Reading a nanobody interface on the GlcA/glcB antiterminator

The target is the PRD domain of the GlcA/glcB genes antiterminator from Staphylococcus carnosus: EVRLTNEIINKSILIMEHDLKYKIDTNSIQYQRFIRHIQFLIRRLQKGEIIQVNDEFGNMLKAHYPLCYNIAVKIIKMMQQHLDVEVYEAELIYLTLHINHFTQQNEKN

The binder is a nanobody, which starts as: QVQLVESGGGLVQAGGSLRLSCAASGFIDNIYIMGWYRQAPGKQRELVAAILKGGEIGYADFVKGRFTISRGNAKNTVYLQMNSLSVEDTAVYYCATLSRDPERDPLKDYWGQGTQVTVSS

Predicted structure:
Amino acid sequence: EVRLTNEIINKSILIMEHDLKYKIDTNSIQYQRFIRHIQFLIRRLQKGEIIQVNDEFGNMLKAHYPLCYNIAVKIIKMMQQHLDVEVYEAELIYLTLHINHFTQQNEKN
Amino acid sequence: QVQLVESGGGLVQAGGSLRLSCAASGFIDNIYIMGWYRQAPGKQRELVAAILKGGEIGYADFVKGRFTISRGNAKNTVYLQMNSLSVEDTAVYYCATLSRDPERDPLKDYWGQGTQVTVSS
Repeated sequence: EVRLTNEIINKSILIMEHDLKYKIDTNSIQYQRFIRHIQFLIRRLQKGEIIQVNDEFGNMLKAHYPLCYNIAVKIIKMMQQHLDVEVYEAELIYLTLHINHFTQQNEKN
Repeated sequence: QVQLVESGGGLVQAGGSLRLSCAASGFIDNIYIMGWYRQAPGKQRELVAAILKGGEIGYADFVKGRFTISRGNAKNTVYLQMNSLSVEDTAVYYCATLSRDPERDPLKDYWGQGTQVTVSS
């Protein structure tokens, strides 16, 4: 459980660093917030909790934040393989928003 | 939790204009998207326009430049300027947000009670 969660976190960071093309500062508050989001997401998936949101928000994010959206898709696919669960559109939307927020906070270094 | 209050609906003649307002309160620091949906009797609710936290704007195809969404200075109020209205625009218009509740964590959409827009020919 803890080992699986840590593996998912580490792989998520590698996906982020590869696609964003910079090293993430693991001491930053932005890193801590992202990791907490991943931990909550894993917990929801393991409990079978489903978040319902309007699908048209997903299309809007894909159009306006394609890099963040693509990163989120990669992370979700990796999670589905590790946890053997189906992940719904709402979690993809949520993760995209978190990645976007993360990138905007780091663009000023 | 986020509470949404719409205003500005009413009766207008075809070709006329209305401006809708939506004010959000509660946990507003975690609003990622604010926007407008509409629902005519017997039809499904459909997106009209939305504005992302970063300022990006999206419109449904049927808007065709007639409506403009904008955000107030405090980022907890959105407006929908509706011009060149036709009978087909008659519907209840809902303000909606996509937000995170920091006490509950899940991403959730929140909806207002709706404001009636009626366009007469």

The starting nanobody sits on a largely helical surface. Its CDR2 loop covers the target's Met60, Leu61, His64 and Tyr65, its framework meets the target's Asn54, Glu56 and Phe57, and CDR1 and CDR3 gather around the target's Phe57 and Tyr94. Numbering is sequential along each chain and follows no antibody scheme.

All structures and outcomes here are computed, and none is confirmed by experiment. Every mutation is made in the binder, starting from the best design so far, called the parent sequence.

In CDR3, Asp105 rests against the target's Phe40 and hydrogen-bonds to its Tyr94. Does Asp105→Trp improve predicted binding, or is it a liability? It is a liability, and the variant cannot be placed reliably on the target. A bulky indole probably cannot stand in for a small hydrogen-bonding carboxylate here.

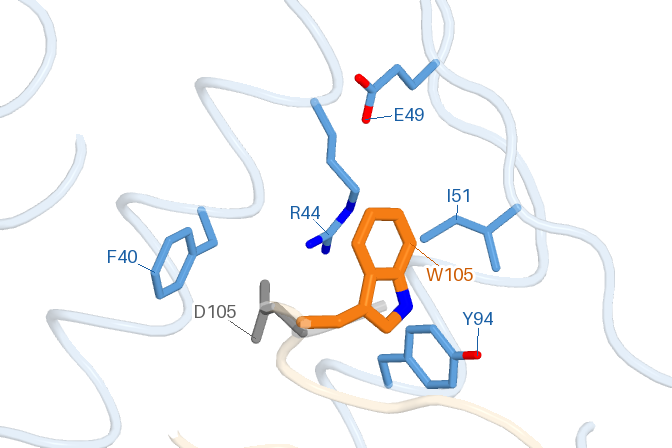
Asp105→Trp, with the old side chain in gray, the new one in orange, and target residues including Phe40, Arg44 and Tyr94 in blue. Dashes in these pictures mark polar contacts in a single prediction; a bond that most other predictions lack is treated as absent in the text.

Nearby, Leu107 lies against the target's Ile93 and Tyr94. What is the net effect of Leu107→Trp? A predicted loss in binding, again with no trustworthy pose. Both residues are hydrophobic, so size or shape is the likelier problem.

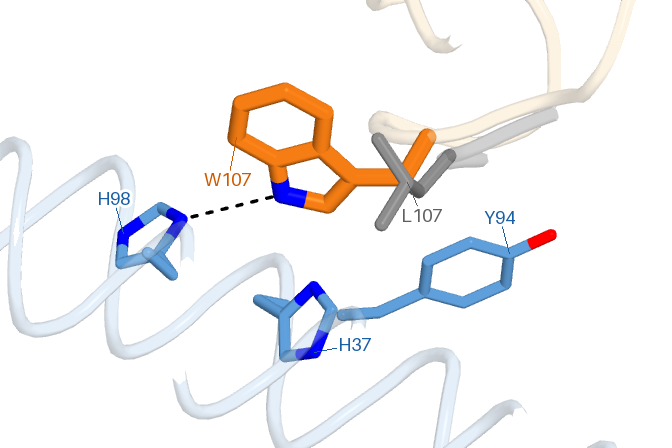
Leu107→Trp near the target's His37, Tyr94 and His98, with the old binder laid onto the new pose.

Between those positions, Pro106 touches the target's Ile51. How should the Pro106→Thr variant rank against the parent sequence? Above it in predicted binding, so it becomes the new parent. Threonine keeps the target's Ile51 and adds its Arg44, although the binder's Arg100 eases away from the target's Tyr94. Removing the proline ring may let the loop settle more comfortably.

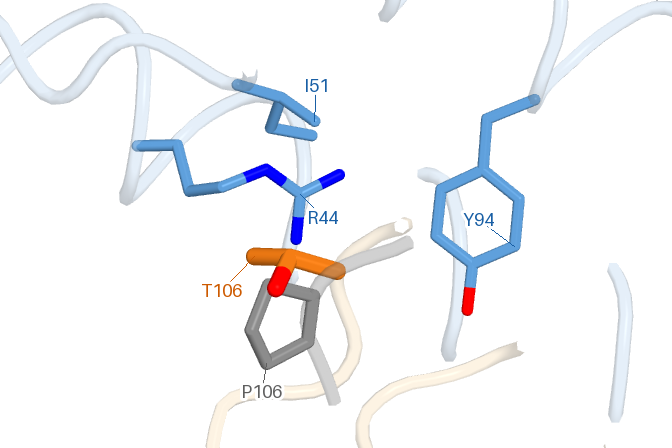
Pro106→Thr with the target's Arg44, Ile51 and Tyr94.

The backbone of Ile57 in CDR2 hydrogen-bonds to the target's His64. In CDR3, Pro102 has no steady partner, and Arg104 grazes the target's Arg44 and Glu49. Do Ile57→Thr, Pro102→Glu and Arg104→Glu together help or hurt? Neither: predicted binding is about the same, and the parent stays. The backbone bond survives, as it needs no particular side chain, and neither glutamate finds a lasting contact.

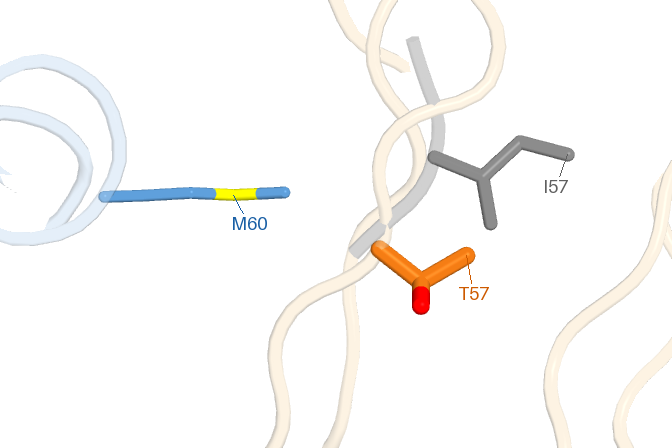
Ile57→Thr beside the target's Met60.

In CDR2, Ala50 sits against the target's Met60, and Gly58 skims its Met60 and His64. Asp109 in CDR3 touches the target's Val53 and hydrogen-bonds to the backbone of its Asn54. What comes of combining Ala50→Leu, Gly58→Asn and Asp109→Phe? A large loss in predicted binding, with no dependable arrangement of the complex. All three residues grow, which suggests crowding, but none can be blamed individually.

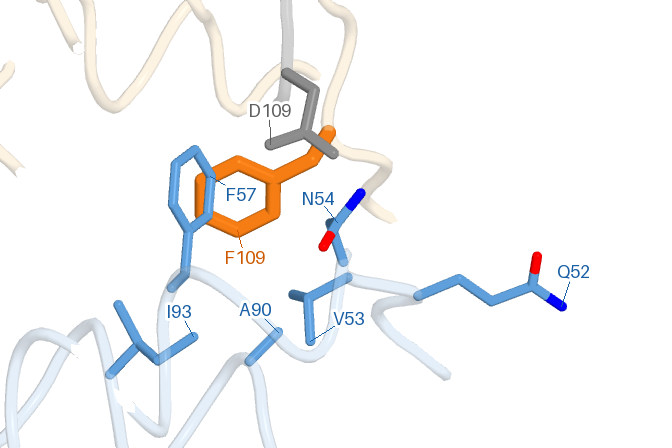
Asp109→Phe among target residues including Val53, Asn54 and Phe57.

Where does Ala50→Val alone, at that same contact with the target's Met60, rank against the parent sequence? Below it in predicted binding. Valine still touches the methionine, as the binder's Leu47 now does, but the binder's Leu52 loses it and Tyr37 parts from the target's Phe57. Even modest extra bulk here seems to disturb the neighbors.

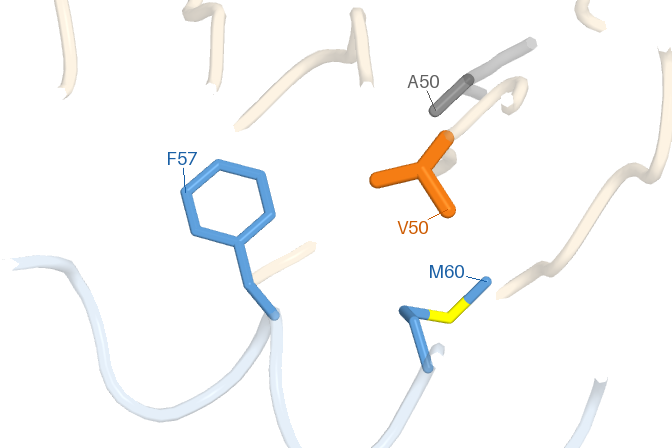
Ala50→Val with the target's Phe57 and Met60.

Is Asp109→Leu, which replaces the carboxylate beside the target's Val53 and Asn54, an improvement or a liability? It is predicted to be neutral and is not kept. Leucine leans on the target's Asn54 and Phe57, while the binder's Tyr37 moves its hydrogen bond from that asparagine to the target's Glu56. New nonpolar contact may roughly repay the lost backbone bond.

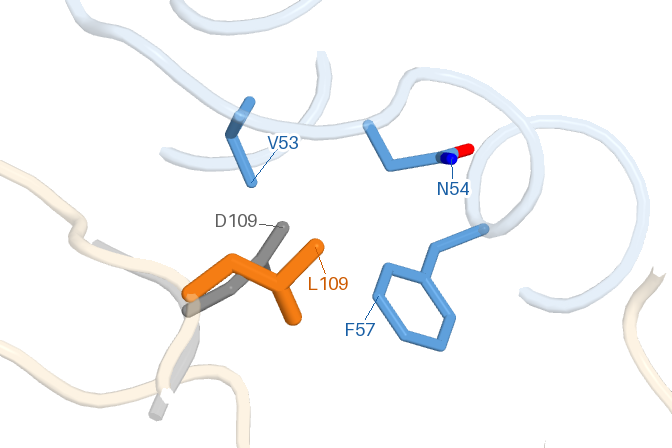
Asp109→Leu with the target's Val53, Asn54 and Phe57.

In CDR1, Tyr32 meets the target's Tyr94 and Leu97, and Ile33 meets its Phe57 and Leu61. Thr106 lies by the target's Arg44 and Ile51. What is the net effect of Tyr32→Trp, Ile33→Lys and Thr106→Asp? A loss in modelled binding, and the pose shifts. Trp32 reaches the target's Leu97, His98 and His101, while Lys33 and Asp106 form salt bridges with its Asp55 and Arg44, respectively. However, the binder's Tyr37 leaves the target's Asn54 and Phe57. New salt bridges apparently need not compensate for a rearranged interface.

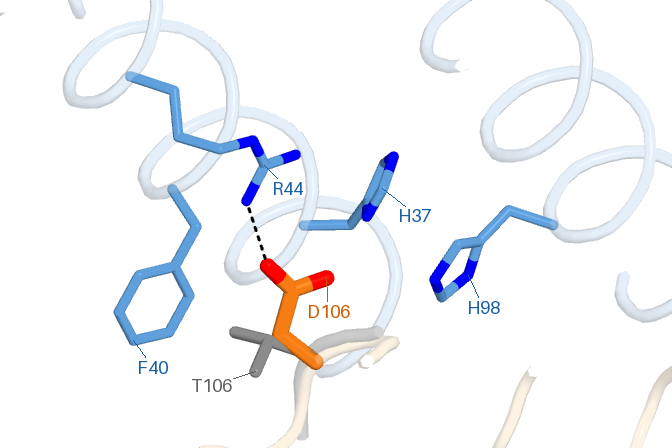
Thr106→Asp near the target's His37, Phe40 and Arg44, with the old binder laid onto the new pose.

Back in CDR3, Arg100 only brushes the target's Tyr94, Pro102 lacks a stable contact, and Arg104 is just within reach of the target's Arg44 and Glu49. How should a variant with Arg100→Glu, Pro102→Glu and Arg104→Glu rank? Far above the parent sequence in predicted binding, and all three mutations carry forward. Glu100 hydrogen-bonds to the target's Tyr94, the Glu102 backbone to its Arg36, and Asp105 to its His37. A more acidic loop plausibly suits a surface bearing the target's Arg33, Arg36 and Arg44. The earlier neutral variant shared the mutations at 102 and 104, which points toward Glu100, though it is never tested alone.

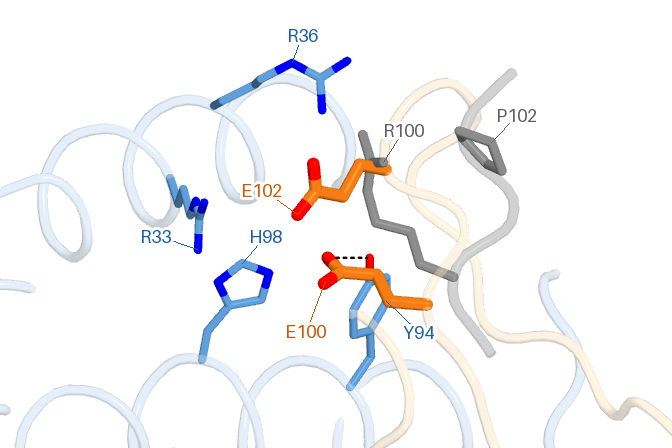
Arg100→Glu and Pro102→Glu with the target's Arg33, Arg36, Tyr94 and His98.

In this parent, Asp109 makes only glancing contact with the target's Asn54 and Phe57. Does Asp109→Glu help or hinder? It improves predicted binding and is kept. Glutamate lies against the target's Asn54 and hydrogen-bonds to both its backbone and its side chain. The charge is unchanged, so the added reach is the likely reason.

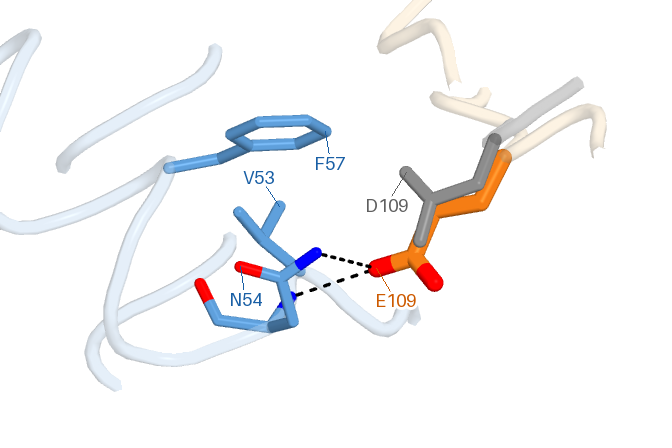
Asp109→Glu with the target's Val53, Asn54 and Phe57.

Asp101 in CDR3 scarcely reaches the target's Tyr94. What does Asp101→Leu do to binding overall? It has no net predicted effect, and the parent stands. Leucine finds no steady partner, so this side chain probably contributes little to the interface.

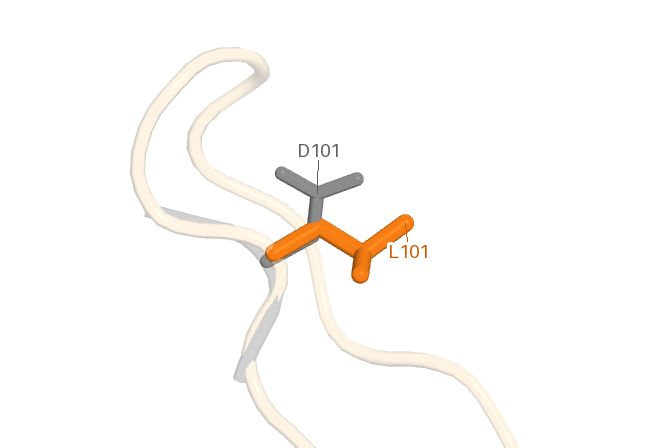
Asp101→Leu, with no target residue close enough to be drawn.

Thr97 in CDR3 grazes the target's Phe57, while Glu100 and Glu109 hydrogen-bond to its Tyr94 and Asn54. Where do Thr97→Val, Glu100→Trp and Glu109→Tyr together place the variant? Far below the parent sequence in predicted binding, with its position on the target uncertain. Trading hydrogen-bonding acids for large aromatics is a plausible cause, though the individual effects cannot be separated.

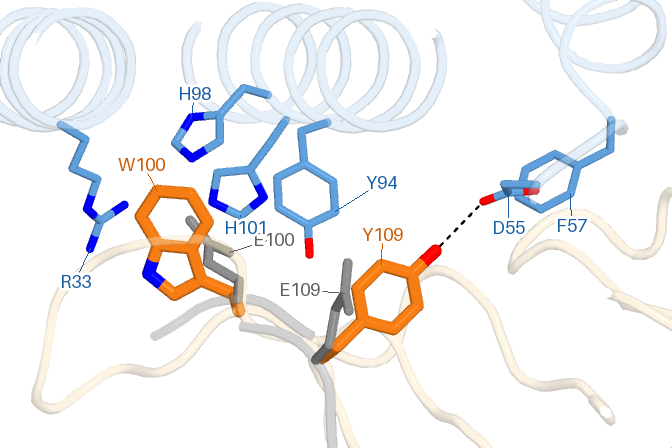
Glu100→Trp and Glu109→Tyr near target residues including Arg33, Phe57 and Tyr94, with the old binder laid onto the new pose.

Ile28 in CDR1 has no regular target contact, Tyr32 now touches the target's Leu97 and hydrogen-bonds to its His101, and Ile57 skims the target's Met60 and His64. Are Ile28→Thr, Tyr32→Leu and Ile57→Thr a benefit or a liability? Neither, by prediction, and they are not carried forward. The threonines engage no more than the isoleucines, and Leu32 only brushes the target's Leu97. New CDR3 contacts with the target's Ile51 and Val53 may offset the missing tyrosine.

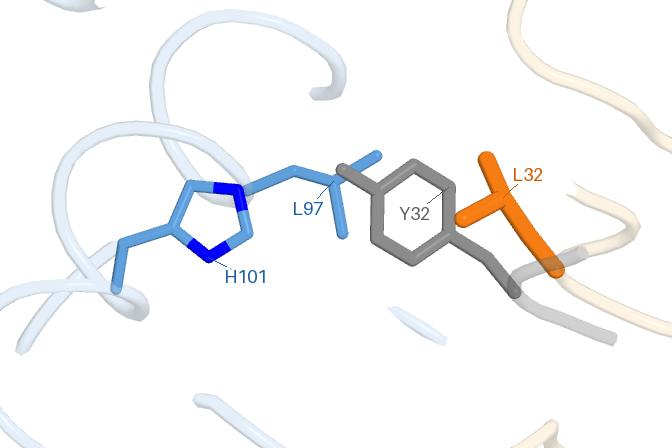
Tyr32→Leu with the target's Leu97 and His101.

With Tyr32 and Ile57 placed as just described, and Glu109 bonded to the target's Asn54, what is the net effect of Tyr32→Asn, Ile57→Thr and Glu109→Leu? A loss in computed binding, with a shifted pose. The Thr57 backbone bonds to the target's Tyr65, but Asn32 has no firm contact, Leu109 cannot keep glutamate's hydrogen bonds, and the binder's Ala50 and Leu52 leave the target's Met60. Since Thr57 also appears in neutral variants, positions 32 and 109 are the likelier causes.

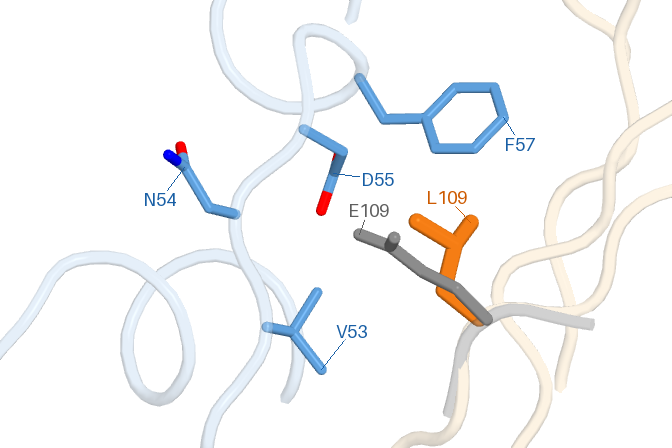
Glu109→Leu with the target's Val53, Asn54, Asp55 and Phe57.

The best design carries Arg100→Glu, Pro102→Glu, Arg104→Glu, Pro106→Thr and Asp109→Glu. Its interface is confidently modelled, and it is predicted to bind far better than the start: QVQLVESGGGLVQAGGSLRLSCAASGFIDNIYIMGWYRQAPGKQRELVAAILKGGEIGYADFVKGRFTISRGNAKNTVYLQMNSLSVEDTAVYYCATLSEDEEEDTLKEYWGQGTQVTVSS

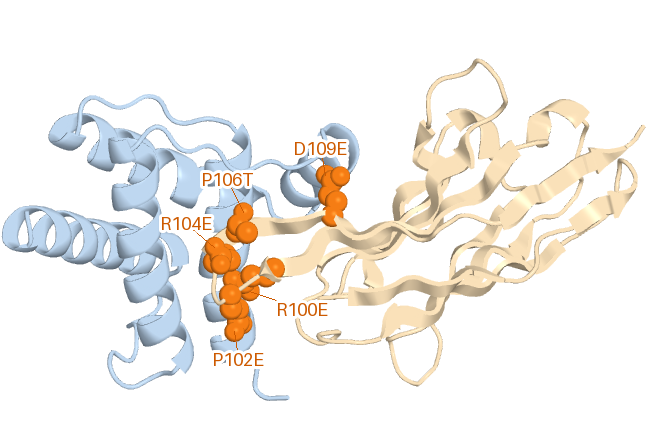
The whole final complex, with the target in pale blue, the binder in pale orange, and side chains that differ from the start as orange spheres.

Against this target, the predictions favor an acidic CDR3. The binder's Glu100 hydrogen-bonds to the target's Tyr94, Glu102 and Asp105 form salt bridges with its Arg33 and Arg44, and Glu109 is long enough to hold its Asn54. Threonine is preferred to proline at binder position 106.

They also favor keeping the hydrophobic core of the interface: the binder's Ile33, Tyr37 and Leu98 around the target's Phe57, a small Ala50 with Leu52 over the target's Met60, and Leu107 by the target's Tyr94 and Leu97. Binder positions 28, 57 and 101 appear tolerant of the mutations tried. The changes to avoid are extra bulk at 50, tryptophan at 105 or 107, and combinations that replace the glutamates at 100 and 109 with large aromatic rings.